Nanobody variants against a putative 8.9 kDa secreted protein from Ixodes

Target sequence: MPSPVGVLYAAAVVVAFCHISDGSISRVAVPVKNGKCAYDGHLLSHNYALDRQSPCEKVICDTKQRVVYIGLCSPVANPENCEIRTREERYPYCCPQPYCGKP

Starting nanobody, numbered sequentially along the chain: QVQLVESGGGLVQPGGSLRLSCVASGFIVILYPMNWFRQAPGKEREFVAGVSKISGSTYYADSVKGRFTVSRDDAKNTVYLQMNSLKPEDTGVYYCKRTTNDPADNLWGQGTQVTVSS

The predicted pose of the binder on its target:
Amino acid sequence: MPSPVGVLYAAAVVVAFCHISDGSISRVAVPVKNGKCAYDGHLLSHNYALDRQSPCEKVICDTKQRVVYIGLCSPVANPENCEIRTREERYPYCCPQPYCGKP
Amino acid sequence: QVQLVESGGGLVQPGGSLRLSCVASGFIVILYPMNWFRQAPGKEREFVAGVSKISGSTYYADSVKGRFTVSRDDAKNTVYLQMNSLKPEDTGVYYCKRTTNDPADNLWGQGTQVTVSS
């Protein structure tokens, strides 16, 4: 049952639209400013796909639903216990990958 | 290891059907526009069908509209092309393509041969 403090209740409802999926796609509610999604210091046009390096993620703006879709790296299968490497590139090339070759 | 692998091609009679599959590795297909192209010998690759990122809206070349259906199975990270009422002019190598904002980062599969002949 929500607290009698209505301000916290309203804020909790807004946050409840956000959730993080386990290594796949998440939706995060964002402000829309001048027709653009405002996300983590970026202003993104509707349907624009931003490929980031740090954090390694893809961000897709939907101004109509006031969300961004965030694509995350897949979990790494490393049964040979190889060195895990990342590259200084944009998503998805920055995702961690096992490197099992000779140095 | 970002790649696309097509399968499901073959020899089929006119009027027949085939279902092509495009399995993606190293990325999540729902995050990208995914397209099918085809190429007959000696010709340029031509657009056939596509599915938009996220929403999954579909679009088709006029020559295949009503006969071909593109779809996406998010759980299998796979794009399909269902081809019905096949004609000899549908013969060619069919390629799956991932599109990005940077054309240099567009990704193609190796292709699968479709032959429509009696």

All structures and effects on binding described here are predictions drawn from modelled interfaces, and none has been measured.

(1) The I28L/T100D mutant is expected to enhance affinity relative to the starting nanobody. In the binder's CDR1, Ile28 rests against target Ile25, whereas Leu28, with its branch farther from the backbone, lies against the neighbouring Ser24. In CDR3, Thr100 has no stable partner, and Asp100 brings a negative charge close to target Asp51, which would ordinarily be unfavorable. Binder Asp105 also loses its hydrogen bond to target Tyr93. These contacts do not explain the gain, and neither change can be credited separately. Both are kept, and this mutant becomes the working design.

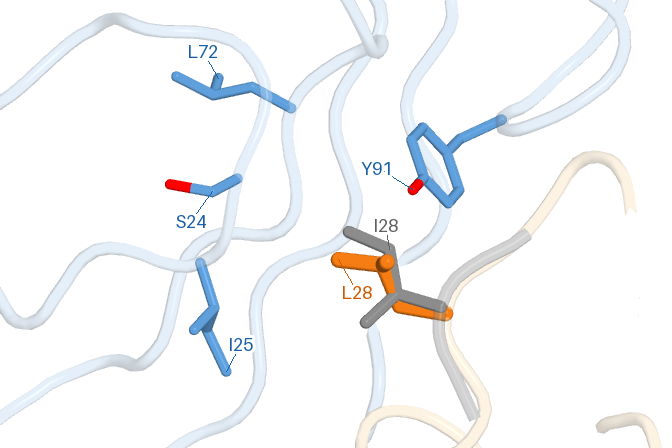
The I28L change near target Ser24, Ile25, Leu72 and Tyr91, with the old side chain in gray, the new one in orange and target residues in blue. The close-ups each come from a single predicted structure, whose polar contacts are dashed; a bond that most other predictions lack is treated as absent in the text.

(2) Y32H is expected to reduce affinity greatly. Tyr32, in CDR1, packs against Lys58 on a target strand, a pairing in which an aromatic ring can shelter the long aliphatic part of the lysine. With histidine, no reliable binding arrangement emerges, so the new contacts cannot be described. Its smaller, more polar ring may be a poor substitute beside the lysine. The working design keeps Tyr32.

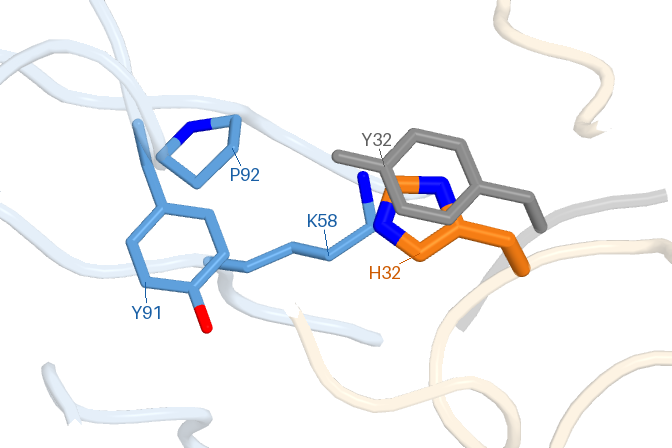
The Y32H change with target Lys58, Tyr91 and Pro92.

(3) A large reduction in affinity is expected for L31F/Y32N. In the working design, Leu31 of CDR1 is nestled among target Ile25, Lys58, Ile60, Gly71 and Tyr91, and Tyr32 also leans on Lys58. The mutant puts a rigid ring into this mostly nonpolar patch and replaces the adjacent aromatic with a short amide. Its placement on the target is uncertain, and either change could be responsible. Neither is kept.

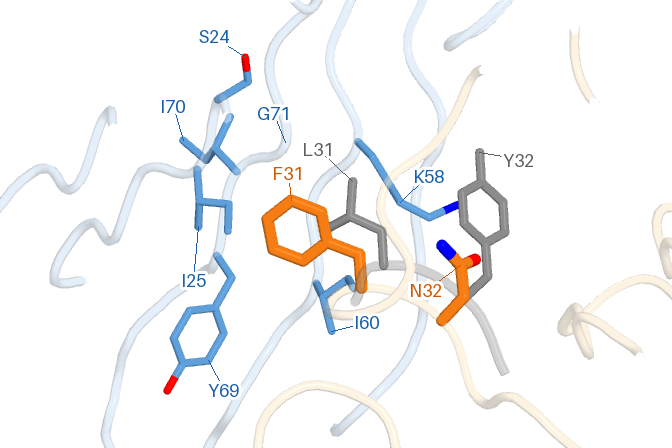
The L31F/Y32N changes with target Ser24, Ile25, Lys58, Ile60, Tyr69, Ile70 and Gly71.

(4) K53P is expected to reduce affinity. Lys53, in CDR2, donates a hydrogen bond to the backbone of target Asn47 and lies along Asn47 and Ile60, making use of both its amine and its hydrocarbon stem. Pro53 keeps no lasting contact with the target. Proline lacks the reach and the donor group of lysine, which probably accounts for the loss, although it may also constrain the loop. Lys53 is retained.

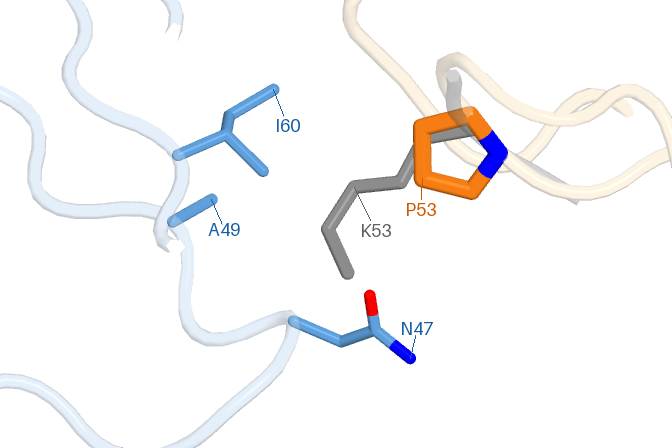
The K53P change with target Asn47, Ala49 and Ile60.

(5) For G26N/Y32N, affinity is again expected to fall. Gly26, in CDR1, only grazes target Pro92, and Asn26 makes similarly marginal contact with target Asp22, Pro92 and Gln97. Asn32 forms a hydrogen bond to target Lys58 in place of the tyrosine's packing, while binder Leu31 loses touch with target Gly71 and Tyr91. The new hydrogen bond apparently fails to compensate for the looser packing, though the effects of the two changes cannot be separated. The working design is unchanged.

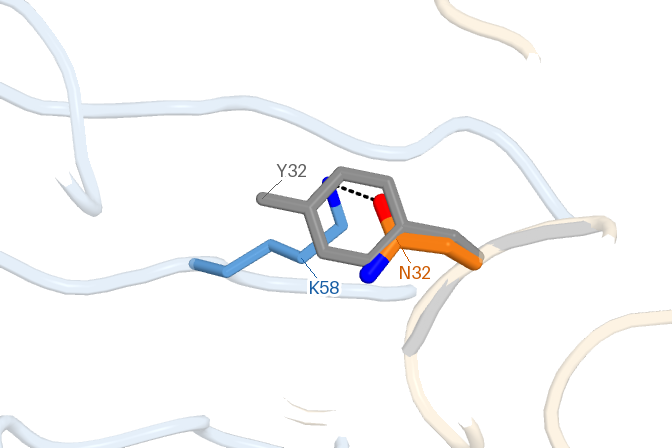
The Y32N change beside target Lys58, with the old binder superimposed on the new pose.

(6) L31F alone is expected to reduce affinity sharply. The leucine's fit among target Ile25, Lys58, Ile60, Gly71 and Tyr91 gives way to a complex that cannot be modelled with confidence. Both side chains are hydrophobic, so the likelier difficulty is the size and flat shape of phenylalanine. This change would be enough to account for the result of mutant 3, and it is discarded.

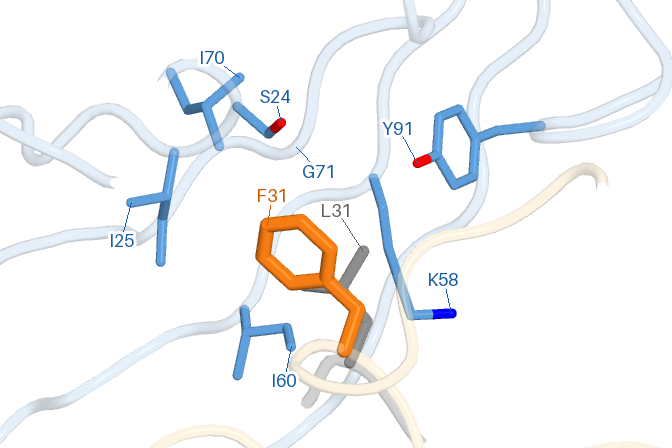
The L31F change with target Ser24, Ile25, Lys58, Ile60, Ile70, Gly71 and Tyr91.

(7) With Y32K, a large drop in affinity is expected. The change removes the ring that lies against target Lys58, and no dependable pose is found for the mutant. A second positive charge beside Lys58 could be repulsive. However, histidine is also poorly tolerated here, so loss of the tyrosine's packing may be the shared cause. Tyr32 stays.

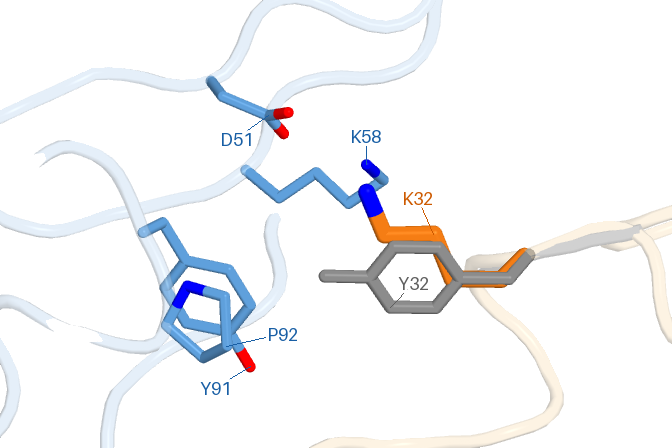
The Y32K change with target Asp51, Lys58, Tyr91 and Pro92, with the variant superimposed on the earlier design's pose.

(8) L31W is expected to reduce affinity markedly. Tryptophan is bulkier still than phenylalanine, and it too leaves the binder without a well-defined position on the target. The two aromatic substitutions together suggest that the space bounded by target Ile25, Lys58, Ile60, Gly71 and Tyr91 suits a compact aliphatic side chain and has little room to spare. The working design retains Leu31.

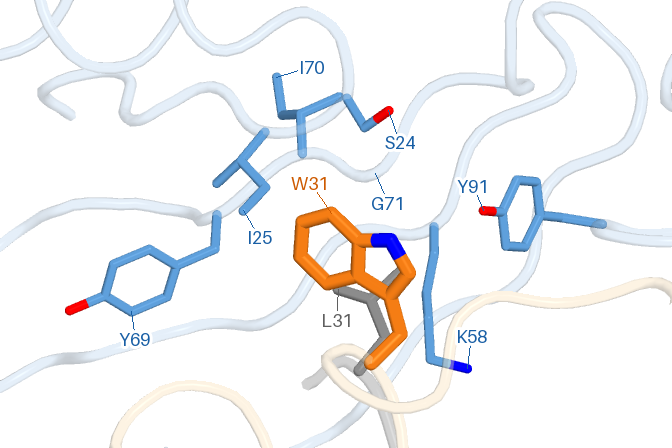
The L31W change with target Ser24, Ile25, Lys58, Tyr69, Ile70, Gly71 and Tyr91.

(9) The I30L/K53T mutant is expected to have much reduced affinity. In the working design, Ile30 of CDR1 touches target Ile25, and Lys53 of CDR2 engages target Asn47 and Ile60. The mutant yields no trustworthy arrangement from which to read new contacts. Threonine is probably too short to reproduce the lysine's bond to the Asn47 backbone, in keeping with the proline result, but the altered branching at position 30 may also contribute. Neither change is carried forward.

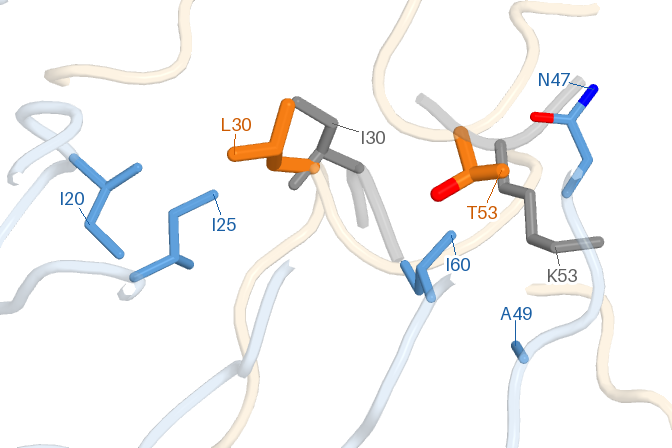
The I30L/K53T changes with target Ile20, Ile25, Asn47, Ala49 and Ile60.

(10) D105Y is expected to enhance affinity. Asp105, in CDR3, has no persistent contact in the working design. Tyr105 hydrogen-bonds to target Glu89 and packs against Glu89, Arg90 and Tyr93, where a target loop leads into a short helix. Tyrosine seems well matched to this mixed surface, offering a ring to the arginine and tyrosine and a hydroxyl to the glutamate. Binder Asp100 also gains a salt bridge with target Arg90, while binder Ile30 loses contact with target Ile25. The added CDR3 interactions appear to outweigh that loss, and the mutant becomes the working design.

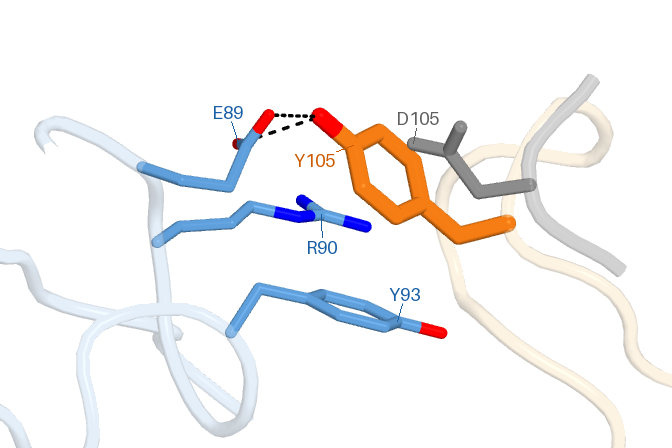
The D105Y change with target Glu89, Arg90 and Tyr93.

(11) R98M is expected to leave affinity essentially unchanged. Arg98, in CDR3, hydrogen-bonds to target Tyr93, whereas Met98 finds no regular partner. Elsewhere, binder Ile30 recovers its contact with target Ile25. Either the arginine's hydrogen bond contributes little, or its loss is offset by the restored packing. With no clear advantage to methionine, the working design keeps Arg98.

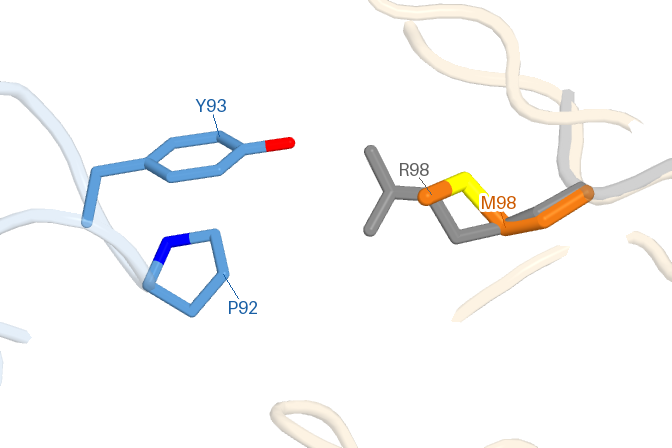
The R98M change with target Pro92 and Tyr93.

(12) Enhanced affinity is expected from G26R. Where Gly26 merely brushes target Pro92, Arg26 lies against target Gln97 and forms a hydrogen bond with it. The backbone of Arg26 also bonds to target Asp22, and binder Phe27 gains a backbone-to-backbone hydrogen bond with that same residue. The long polar side chain reaches a partner that Asn26 only skimmed in mutant 5, and it may help settle the start of CDR1 against the Asp22 loop. No salt bridge is seen for the new arginine. The change is adopted into the working design.

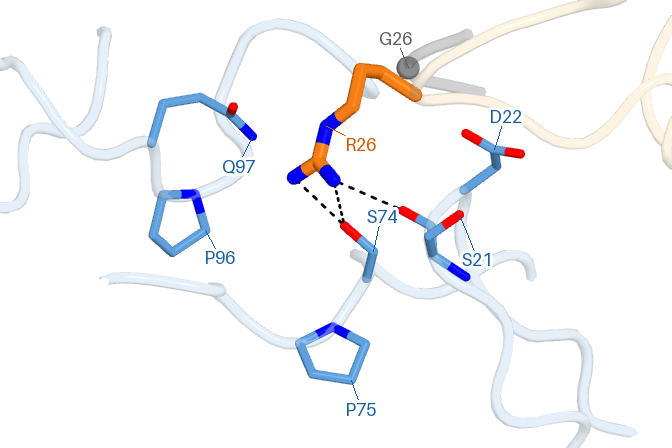
The G26R change with target Ser21, Asp22, Ser74, Pro75, Pro96 and Gln97.

(13) I54V/Y105D is expected to reduce affinity substantially. In CDR2, Val54 preserves the contacts of Ile54 with target Ile60 and Tyr69, despite being one carbon smaller. Asp105 forms a salt bridge with target Arg90 but gives up the tyrosine's bond to Glu89 and its packing on Arg90 and Tyr93. Binder Asp100 loses its own salt bridge with Arg90, and the backbone bonds from binder Arg26 and Phe27 to target Asp22 disappear. Given mutant 10, the reversal at position 105 probably contributes, although a cost from valine cannot be excluded. Both changes are dropped.

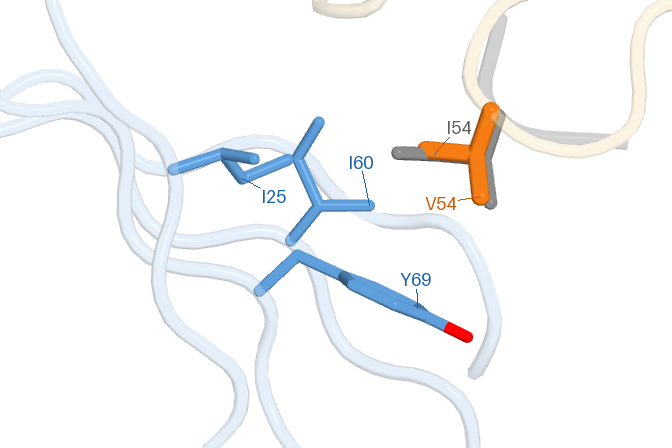
The I54V change with target Ile25, Ile60 and Tyr69.

(14) Y32H, now made in a working design that includes Arg26 and Tyr105, is expected to reduce affinity severely. This time His32 can be placed, and it packs against target Lys58 as the tyrosine does. Binder Phe27, however, loses its backbone hydrogen bond with target Asp22. These differences only partly explain so large an effect. Histidine's poor showing in both backgrounds suggests that simply touching Lys58 is insufficient, and that the larger tyrosine helps to position CDR1. Tyr32 is kept.

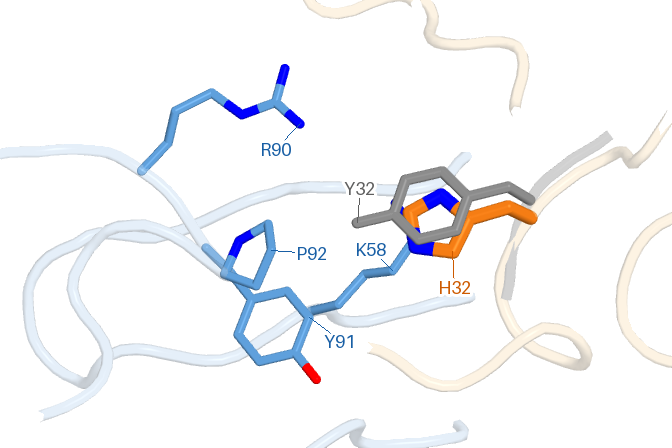
The Y32H change with target Lys58, Arg90, Tyr91 and Pro92.

(15) For F27Y/Y105I, the expected reduction in affinity is large. Phe27 packs on target Pro92 and bonds to the Asp22 backbone, whereas Tyr27 retains only a glancing contact with Asp22. Ile105 still meets target Tyr93 but loses Glu89 and Arg90. Other contacts shift as well: the backbone of binder Arg26 gains a bond to target Ser74, and binder Asp100 forms a salt bridge with target Lys58. Meanwhile, binder Val2 and Arg98 lose their contacts with target Tyr93, and binder Leu31 separates from target Tyr91. The pattern suggests that the binder sits differently and holds the Tyr91 to Tyr93 segment less well, though which change drives this is unresolved. Neither is retained.

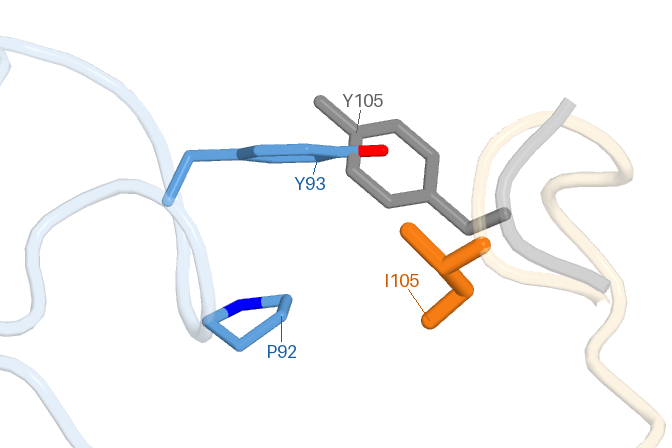
The Y105I change with target Pro92 and Tyr93, with the old binder superimposed on the new pose.

(16) D100S/Y105F is expected to reduce affinity considerably. Ser100 removes the negative charge near target Asp51, which it scarcely contacts, but also forfeits the salt bridge with target Arg90. Phe105 keeps the packing against Arg90 and Tyr93 but has no hydroxyl to offer target Glu89. Binder Asp102 now pairs with Arg90, while binder Phe27 loses its backbone bond to target Asp22. Ring packing and a replacement salt bridge thus seem unable to make up for the lost polar contacts, although the two changes are not tested separately. The working design stands.

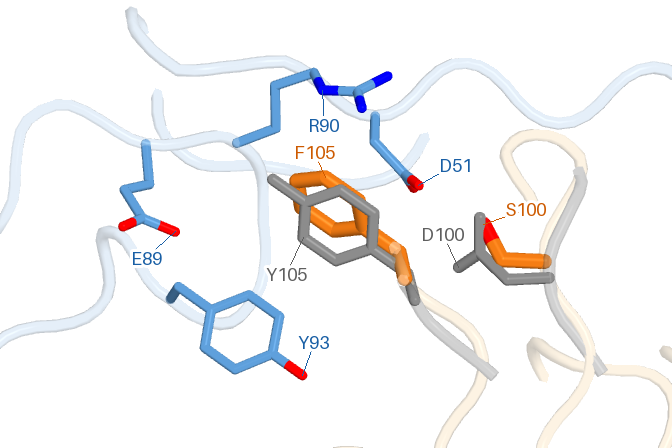
The D100S/Y105F changes with target Asp51, Glu89, Arg90 and Tyr93.

(17) L28S is expected to reduce affinity. In the working design, Leu28 now spreads across target Ile20, Asp22, Gly23 and Ser24. Ser28 contacts only target Ile25, and the neighbouring binder Phe27 loses its backbone hydrogen bond with target Asp22. A small polar side chain probably cannot cover this loop or hold CDR1 against it as leucine does. Leu28 is retained.

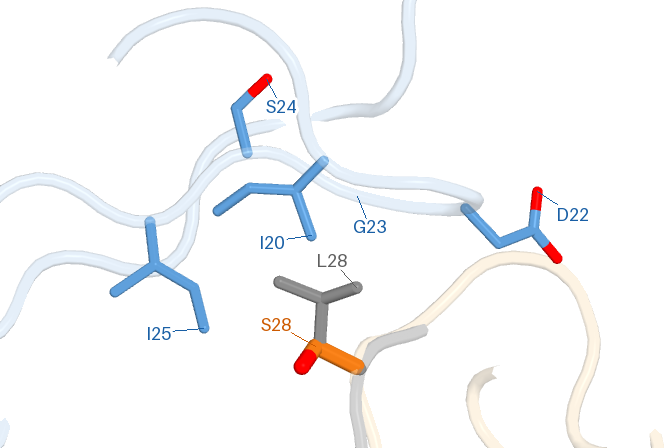
The L28S change with target Ile20, Asp22, Gly23, Ser24 and Ile25.

The best design overall is mutant 12, which carries G26R/I28L/T100D/D105Y. It is expected to have much higher affinity than the starting nanobody, and its interface is modelled with confidence.

Final sequence: QVQLVESGGGLVQPGGSLRLSCVASRFLVILYPMNWFRQAPGKEREFVAGVSKISGSTYYADSVKGRFTVSRDDAKNTVYLQMNSLKPEDTGVYYCKRTDNDPAYNLWGQGTQVTVSS

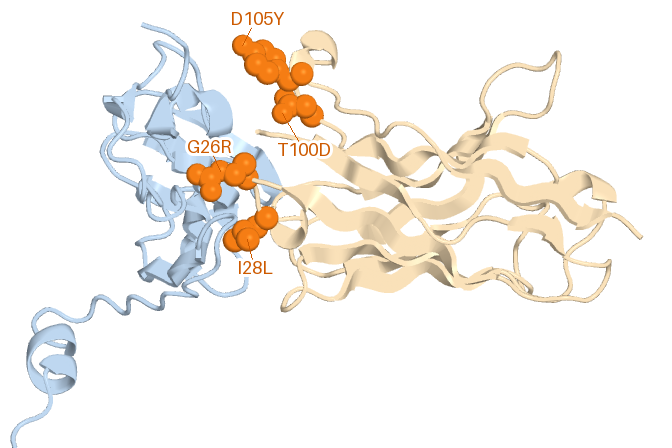
The whole final complex, with the target in pale blue, the binder in pale orange and the side chains that differ from the start as orange spheres.

Against this target, the predictions favor a binder whose CDR1 fits closely around target Ile25, Lys58 and Ile60. Binder position 31 is best served by leucine, with phenylalanine and tryptophan to be avoided. Position 32 favors tyrosine against Lys58, since every mutant carrying histidine, lysine or asparagine there fares worse. At the target's Asp22 loop, the preferred residues are a long polar arginine at binder position 26, reaching target Gln97, and a leucine rather than a small serine at position 28. Binder Phe27 lies between them on target Pro92, and its backbone bond to Asp22 is lost in several mutants with lower predicted affinity. Framework residues complete this side of the interface, with binder Asn77 bonded to target Asp22 and binder Val2 against target Tyr93.

In CDR2, the predictions favor a long hydrogen-bond donor such as Lys53 for the backbone of target Asn47, and proline should be avoided there. Binder Ile54 supplies nonpolar packing against target Ile60 and Tyr69, though its role is not tested alone. In CDR3, tyrosine is favored at position 105, where it both packs on target Arg90 and Tyr93 and bonds to Glu89. Binder Asp100 pairs with Arg90 despite lying near target Asp51, but its separate value is unknown, as is that of the bond from binder Asn101 to the backbone of target Ala49. Position 98 appears more tolerant, accepting methionine in place of arginine. Across the series, a new salt bridge or hydrogen bond is not predicted to pay off when it comes at the expense of established packing around target Lys58 or Arg90 to Tyr93.